Side-chain requirements of a minibinder for Chromohalobacter FlhE

An exposed β-strand poses two chemical problems for a binder. Its backbone amides and carbonyls need hydrogen-bonding partners in the proper register, and the surrounding side chains need a complementary surface. At this site on the flagellar protein FlhE from Chromohalobacter, those side chains ranged from small and nonpolar to long and charged. All structures and outcomes described here were predicted by computation, and none was measured in the laboratory.

The target sequence was: MAPFAKAVEAGSWAVTLPRGPLLTTPGRDERTAPLRPPEAHTVGDGHITRVSWRYVTKRPSDVRAWLCHPRRCVELATRRGGTRALQGLSAQGPFVLRFRRAASRNAPRAGVRIEDLQLIVNYR

The starting minibinder, of 81 residues, was: DDAIVVAFNYEEGAPNIADIVNEFWDEFGDSDEGRAIIRQTLRELARLIRRLARAGASLKQQQRAMLRLARKWLRKLRAAQ

Computed backbone of the complex, before any changes:
Amino acid sequence: MAPFAKAVEAGSWAVTLPRGPLLTTPGRDERTAPLRPPEAHTVGDGHITRVSWRYVTKRPSDVRAWLCHPRRCVELATRRGGTRALQGLSAQGPFVLRFRRAASRNAPRAGVRIEDLQLIVNYR
Amino acid sequence: DDAIVVAFNYEEGAPNIADIVNEFWDEFGDSDEGRAIIRQTLRELARLIRRLARAGASLKQQQRAMLRLARKWLRKLRAAQ
């Protein structure tokens, strides 16, 4: 009998996409596939406490990004950061990241690859 | 191409390995070599967690193993500087 064994009090899951979306057409949104935890039972009924993100482009590029949960989307103002804007929502996601390359006369014609995209979902 | 996905739960007071991984990205993620090493660390971490969970390892055992792996990869990252 172990009635005082600690239950899981918190957790995290992380997804890294070494190669994310390729943004070729300025102004056109490109999306990841839905991002989910590796096993739903590990996360269970967990609720988001904080989400953090990071991504890289090899060239300086004017890119806008959004993190979307089924209940709401949040614009990601920086290439790395964290937010509590999704606090309380299901940690199962799924999440989609959406990217848009800025339209500009001086935009290079070469595509912009999102690389090493990482999402970390903290939950309890 | 292939997503690297890991999940883990932890007891109160335990180090959050996700924060350690973020520190690896912050310190070593500006170079191609550093990023490649970090990707390999994440793949190894995902395999380690799956193996320990299948074997019935406690959360404490899993956390200890993950920290050992993180120390190994920190040494590799520093050596690649």

In the starting model, binder residues I4, V6, F8 and Y10 formed backbone hydrogen bonds with target T16, A14, S12 and A10, respectively. The binder's first helix lay against target R54, Q118 and I120, while its second presented R35 and R39 to target D116. Each new design was made from, and compared with, the best so far, termed the working design.

The first design combined D32I and R35H in the second helix, where D32 had grazed target K58 and R35 had formed a salt bridge with target D116. It was expected to be a much weaker binder. I32 made no lasting target contact, while H35 rested against target V56 and D116 and hydrogen-bonded to the latter. A mostly neutral histidine probably replaced the ion pair poorly, although the two mutations were not separated.

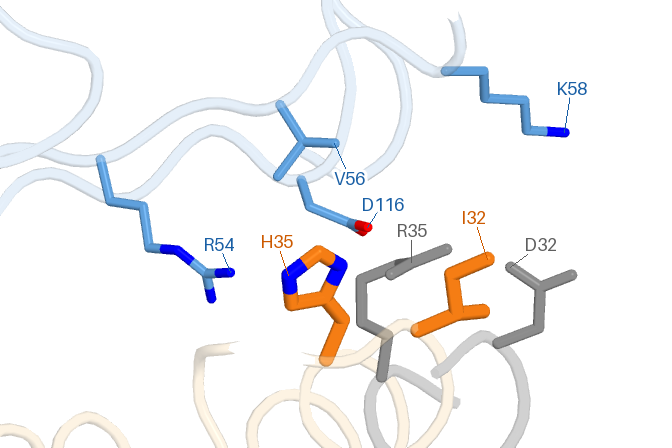
R35H and D32I near target R54, V56, K58 and D116, with old side chains in gray, new ones in orange and target residues in blue. In every panel, a dashed line is a polar contact in that particular model; the text goes by what most predictions agree on, which may be fewer bonds.

Farther along that helix, L42I and R43Y replaced a leucine lying against target T16 and an arginine at the fringe of target P18. The pair was predicted to be damaging. I42 still met T16, and Y43 found no stable partner on the target. These contacts did not explain the loss, though a β-branched isoleucine generally suits a helix less well than leucine.

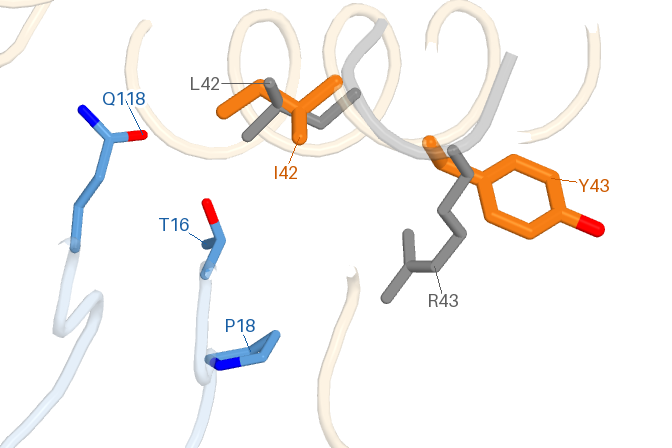
L42I and R43Y beside target T16, P18 and Q118.

E11P altered the end of the binder strand, where the glutamate had no persistent target contact. This mutation was predicted to be advantageous and entered the working design. The proline only brushed target V8, but binder N22 gained a hydrogen bond to target S52, and binder L59 came against target E9. Because proline restricts backbone rotation, it may have helped to hold the end of the strand in a suitable shape.

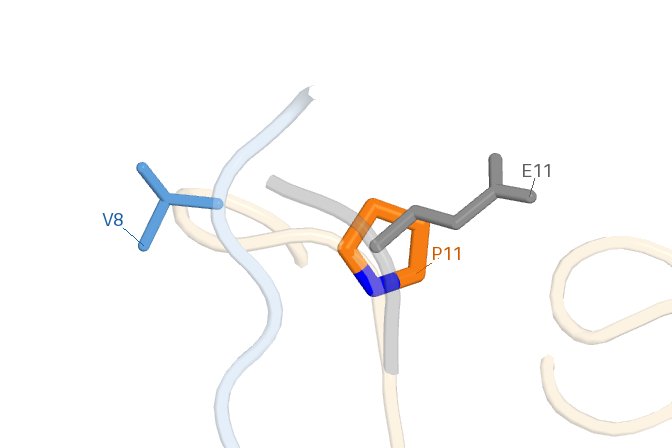
E11P next to target V8.

At the other end of the strand, I4V shortened a residue whose backbone paired with target T16. Removing this one carbon was predicted to be strongly damaging. The backbone bond survived, but contacts shifted elsewhere, and binder A7 no longer lay against target T42. The larger isoleucine may have helped to seat the strand, although the local contacts gave no clear cause.

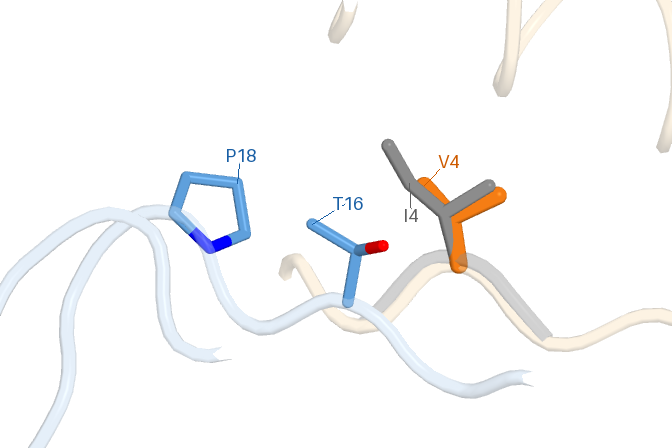
I4V with target T16 and P18.

The next design joined P11N to D19L, replacing residues that lightly touched target V8 and N122, respectively. A much weaker binder was expected. N11 skimmed target A7 and E9, L19 had no steady partner, and binder E12 lost both its packing against target V8 and its salt bridge to target R124. This was consistent with proline organizing the adjacent loop, but D19L could also have contributed.

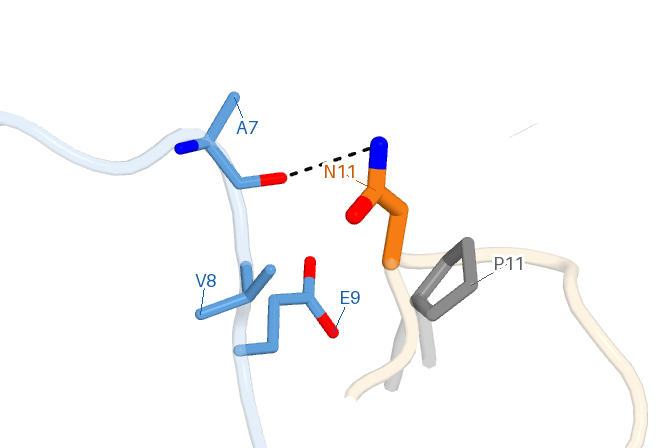
P11N near target A7, V8 and E9.

V6A trimmed the strand residue that hydrogen-bonded through its backbone to target A14. The change was predicted to be severely damaging, even though alanine retained that bond. Alanine favors β-structure less than valine and buries less surface, so a less stable or less well packed strand was a plausible cause.

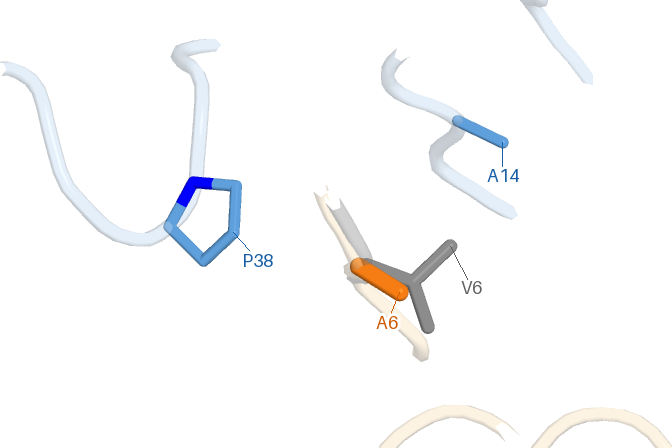
V6A alongside target A14 and P38.

The same valine, paired with target A14, was enlarged by V6I, while D32E lengthened the acid bordering target K58. This design was expected to bind far more weakly. I6 preserved the backbone pairing, whereas E32 approached target E115 and D116. Repulsion among the carboxylates offered a likely explanation, though this design alone could not apportion the loss.

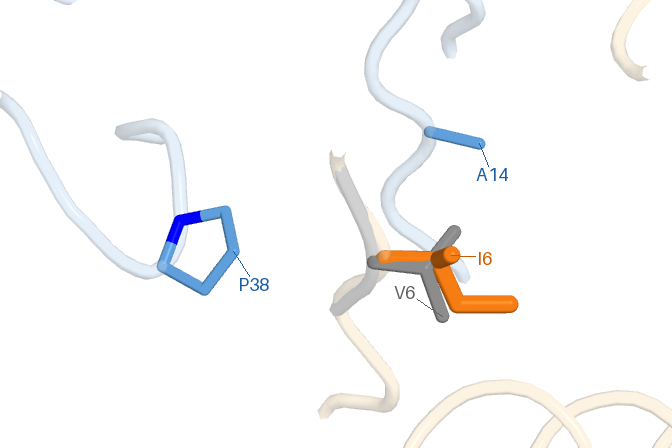
V6I alongside target A14 and P38.

A7F was introduced with R43M. Binder A7 had nestled among target W13, P38 and T42, and R43 had made glancing contact with target P18. Together the mutations were predicted to be highly damaging. F7 kept the alanine's neighbors and also reached target V43, while M43 had no regular contact and binder E12 lost its salt bridge to target R124. The ring may have been too bulky to fit without displacing the strand, although a cost from R43M could not be excluded.

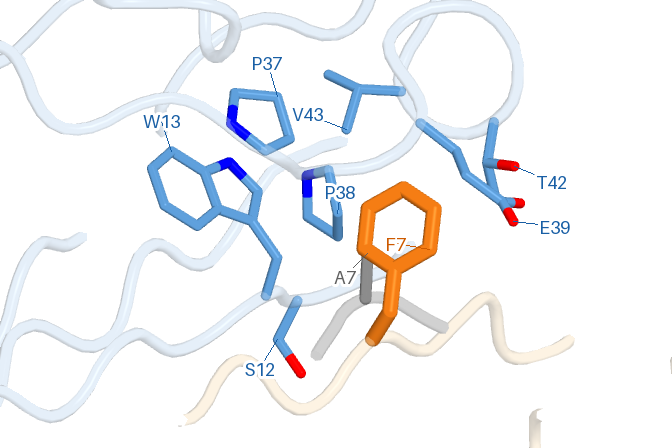
A7F among target residues including W13, P38, T42 and V43.

Y10V replaced a tyrosine that paired with the backbone of target A10 and lay over target A10 and G11. The result was expected to be a much weaker binder. Valine maintained the hydrogen bond but lost the packing. Glycine leaves the backbone exposed, and a flat aromatic ring probably covered that surface in a way that a short, branched side chain could not.

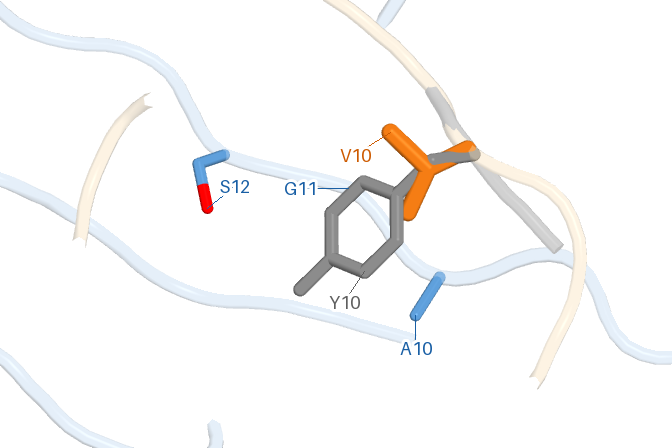
Y10V against target A10, G11 and S12.

Y10E put a carboxylate in place of the same ring over target A10 and G11. It too was predicted to be strongly damaging. Again only the backbone bond remained, and binder A7, F8 and E12 also lost contacts. That two such different replacements both fared badly suggested that the missing ring was the common cause.

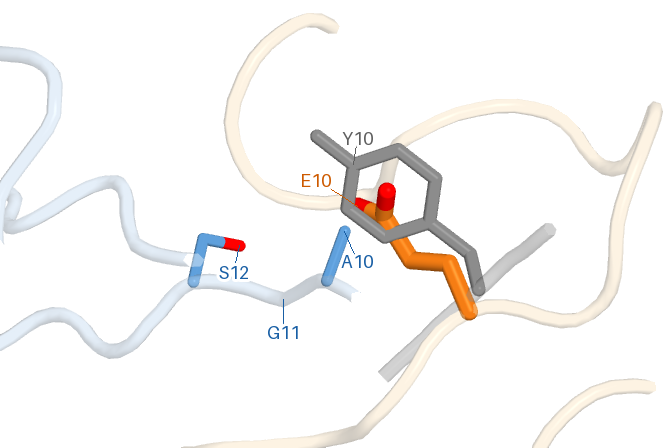
Y10E against target A10, G11 and S12.

D1S and A18L changed the binder's first residue, which barely reached target R19, and a first-helix alanine that touched target I120. This design was expected to be a stronger binder, and both mutations joined E11P in the working design. S1 had no sustained target contact, but L18 spanned target A14 and I120, and binder V6 now packed against A14 as well. Better filling of the nonpolar space between helix and sheet seemed the likelier source of the gain, although neither mutation was examined alone. The bond from binder N22 to target S52 disappeared here, as in several rejected designs, which argued against its being essential.

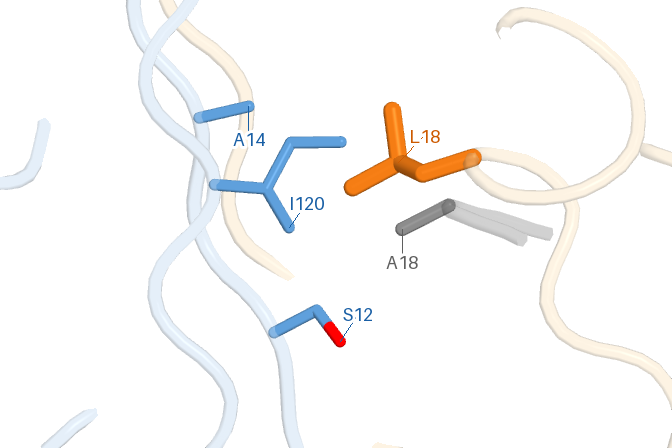
A18L near target S12, A14 and I120.

F8M exchanged a phenylalanine that both paired with and leaned against target S12. The mutation was predicted to be damaging. Methionine kept only the backbone bond, while binder V6 lost its packing against target A14 and binder E12 its backbone bond to target V8. A flexible chain presumably supported this region less well than a rigid ring.

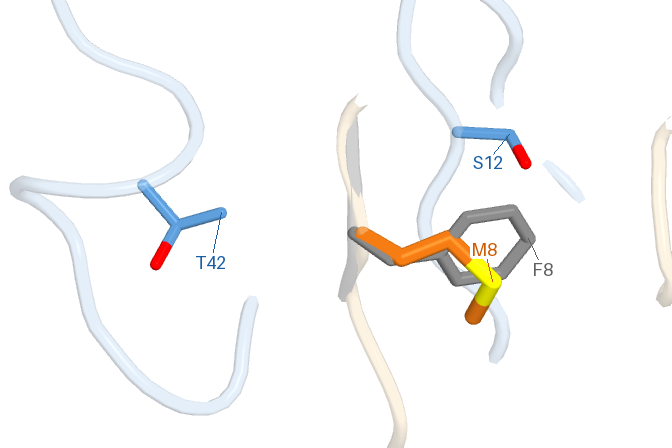
F8M with target S12 and T42.

A7G removed the methyl group held among target W13, P38 and T42. It was predicted to be tolerated, with no clear gain, and was not retained. Glycine touched the target only lightly. Binder N9 lost its hydrogen bond to the backbone of target T42, but the backbone of binder F8 gained one to target H41, perhaps in compensation. Set beside the design containing A7F, this suggested that the position accepted a loss of volume more readily than a large increase.

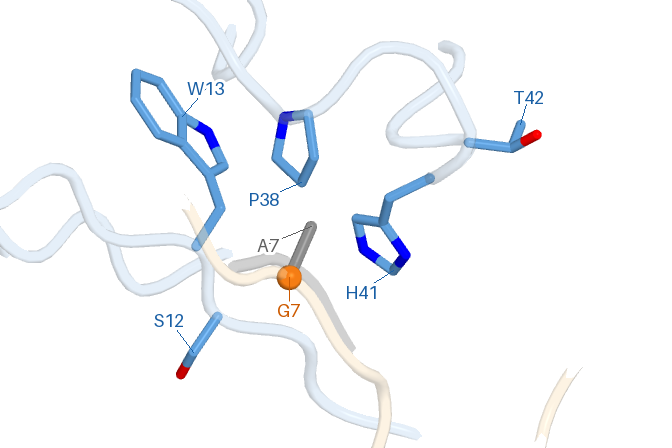
A7G among target S12, W13, P38, H41 and T42.

In the first helix, N22D placed a charge on a residue hydrogen-bonded to target Q118. Predicted binding was essentially unchanged, and the working design kept its asparagine. D22 preserved the hydrogen bond and added a salt bridge to target R54. That arginine already paired with binder D26, so a second carboxylate may have gained little beyond the cost of shedding its water.

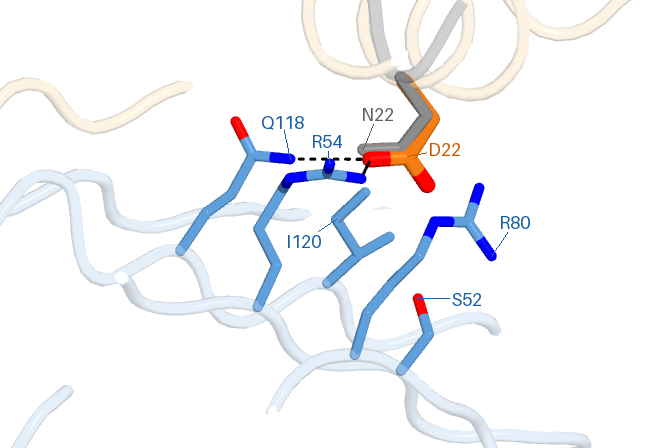
N22D near target S52, R54, R80, Q118 and I120.

V6I was then combined with E12Y. V6 had paired with and packed against target A14, while E12 had engaged target V8 and formed a salt bridge with target R124. The combination was predicted to be neutral and was not carried forward. I6 kept only the backbone bond. Y12 retained the backbone bond to V8 and lay against target V8, E9 and R124, possibly making up in packing for the lost ion pair. This pointed toward D32E as the earlier liability, although the working design had since changed and E12Y might have masked a cost of V6I.

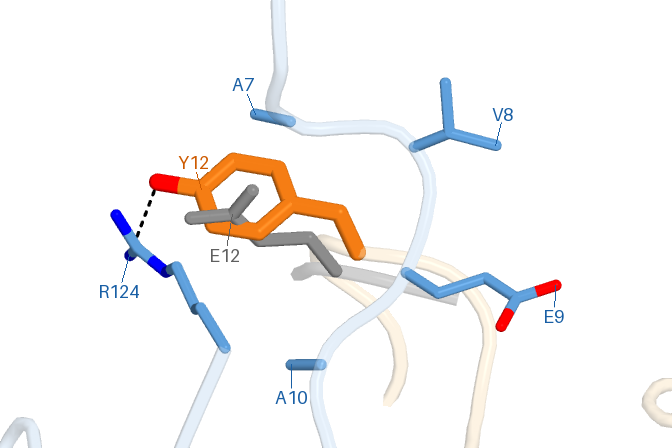
E12Y beside target A7, V8, E9, A10 and R124.

Just before the strand, A3P replaced an alanine in marginal contact with target V15, T16 and L17. The design was expected to bind about as well as the working design and was set aside. P3 settled against L17, and binder S1 against target P18, but these peripheral contacts apparently added little.

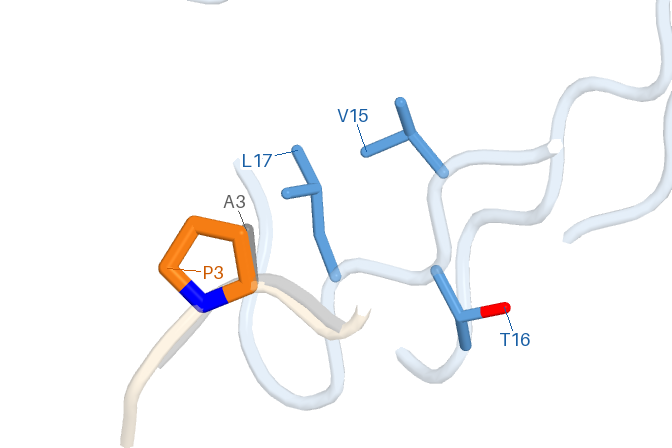
A3P along target V15, T16 and L17.

In the third helix, L59M changed a leucine resting against target E9. Methionine was predicted to be tolerated without benefit, so leucine stayed. The new side chain made the same contact, suggesting that either nonpolar residue could serve there.

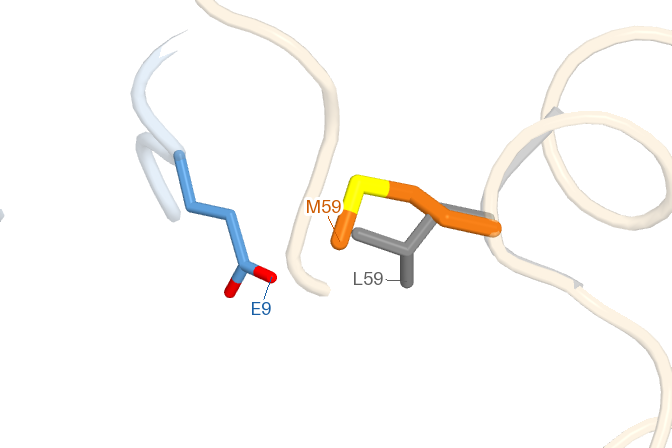
L59M next to target E9.

The best design overall therefore carried D1S, E11P and A18L. Its interface was modelled with confidence, and it was expected to be a much stronger binder than the starting protein.

Its sequence was: SDAIVVAFNYPEGAPNILDIVNEFWDEFGDSDEGRAIIRQTLRELARLIRRLARAGASLKQQQRAMLRLARKWLRKLRAAQ

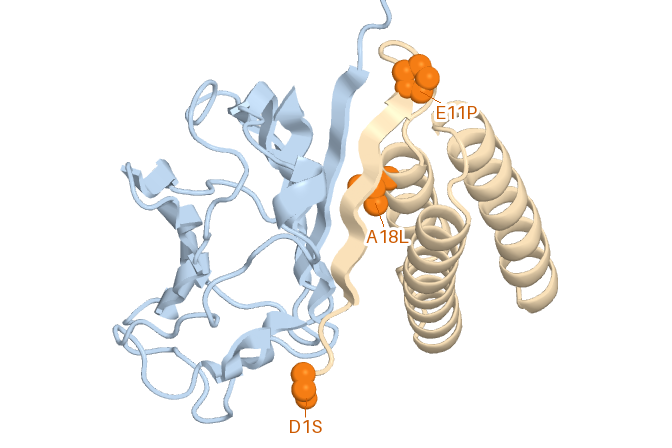
The final complex, with the target in pale blue, the binder in pale orange and the side chains changed by D1S, E11P and A18L as orange spheres.

Taken together, the predictions favored a binder strand paired with target A10 to T16 through binder positions 4, 6, 8 and 10, with side chains that mattered even when the pairing persisted. They preferred isoleucine to valine at 4, a β-branched residue at 6, a small residue at 7 and aromatic rings at 8 and 10, followed by proline at 11. Position 12 appeared to accept either an ion pair or aromatic packing. Among the helices, the favored arrangement placed leucine at 18 over target A14 and I120, a hydrogen-bonding residue at 22 and tryptophan at 25 beside target Q118, aspartate at 26 against target R54 and R80, and arginines at 35 and 39 against target D116, although positions 25, 26 and 39 were never varied. The predictions weighed against trimming positions 4 and 6 or removing either strand ring. Less certainly, because the evidence came from paired mutations, they also disfavored bulk at 7, loss of arginine at 35 or 43, and a longer acid at 32 reaching toward target E115 and D116.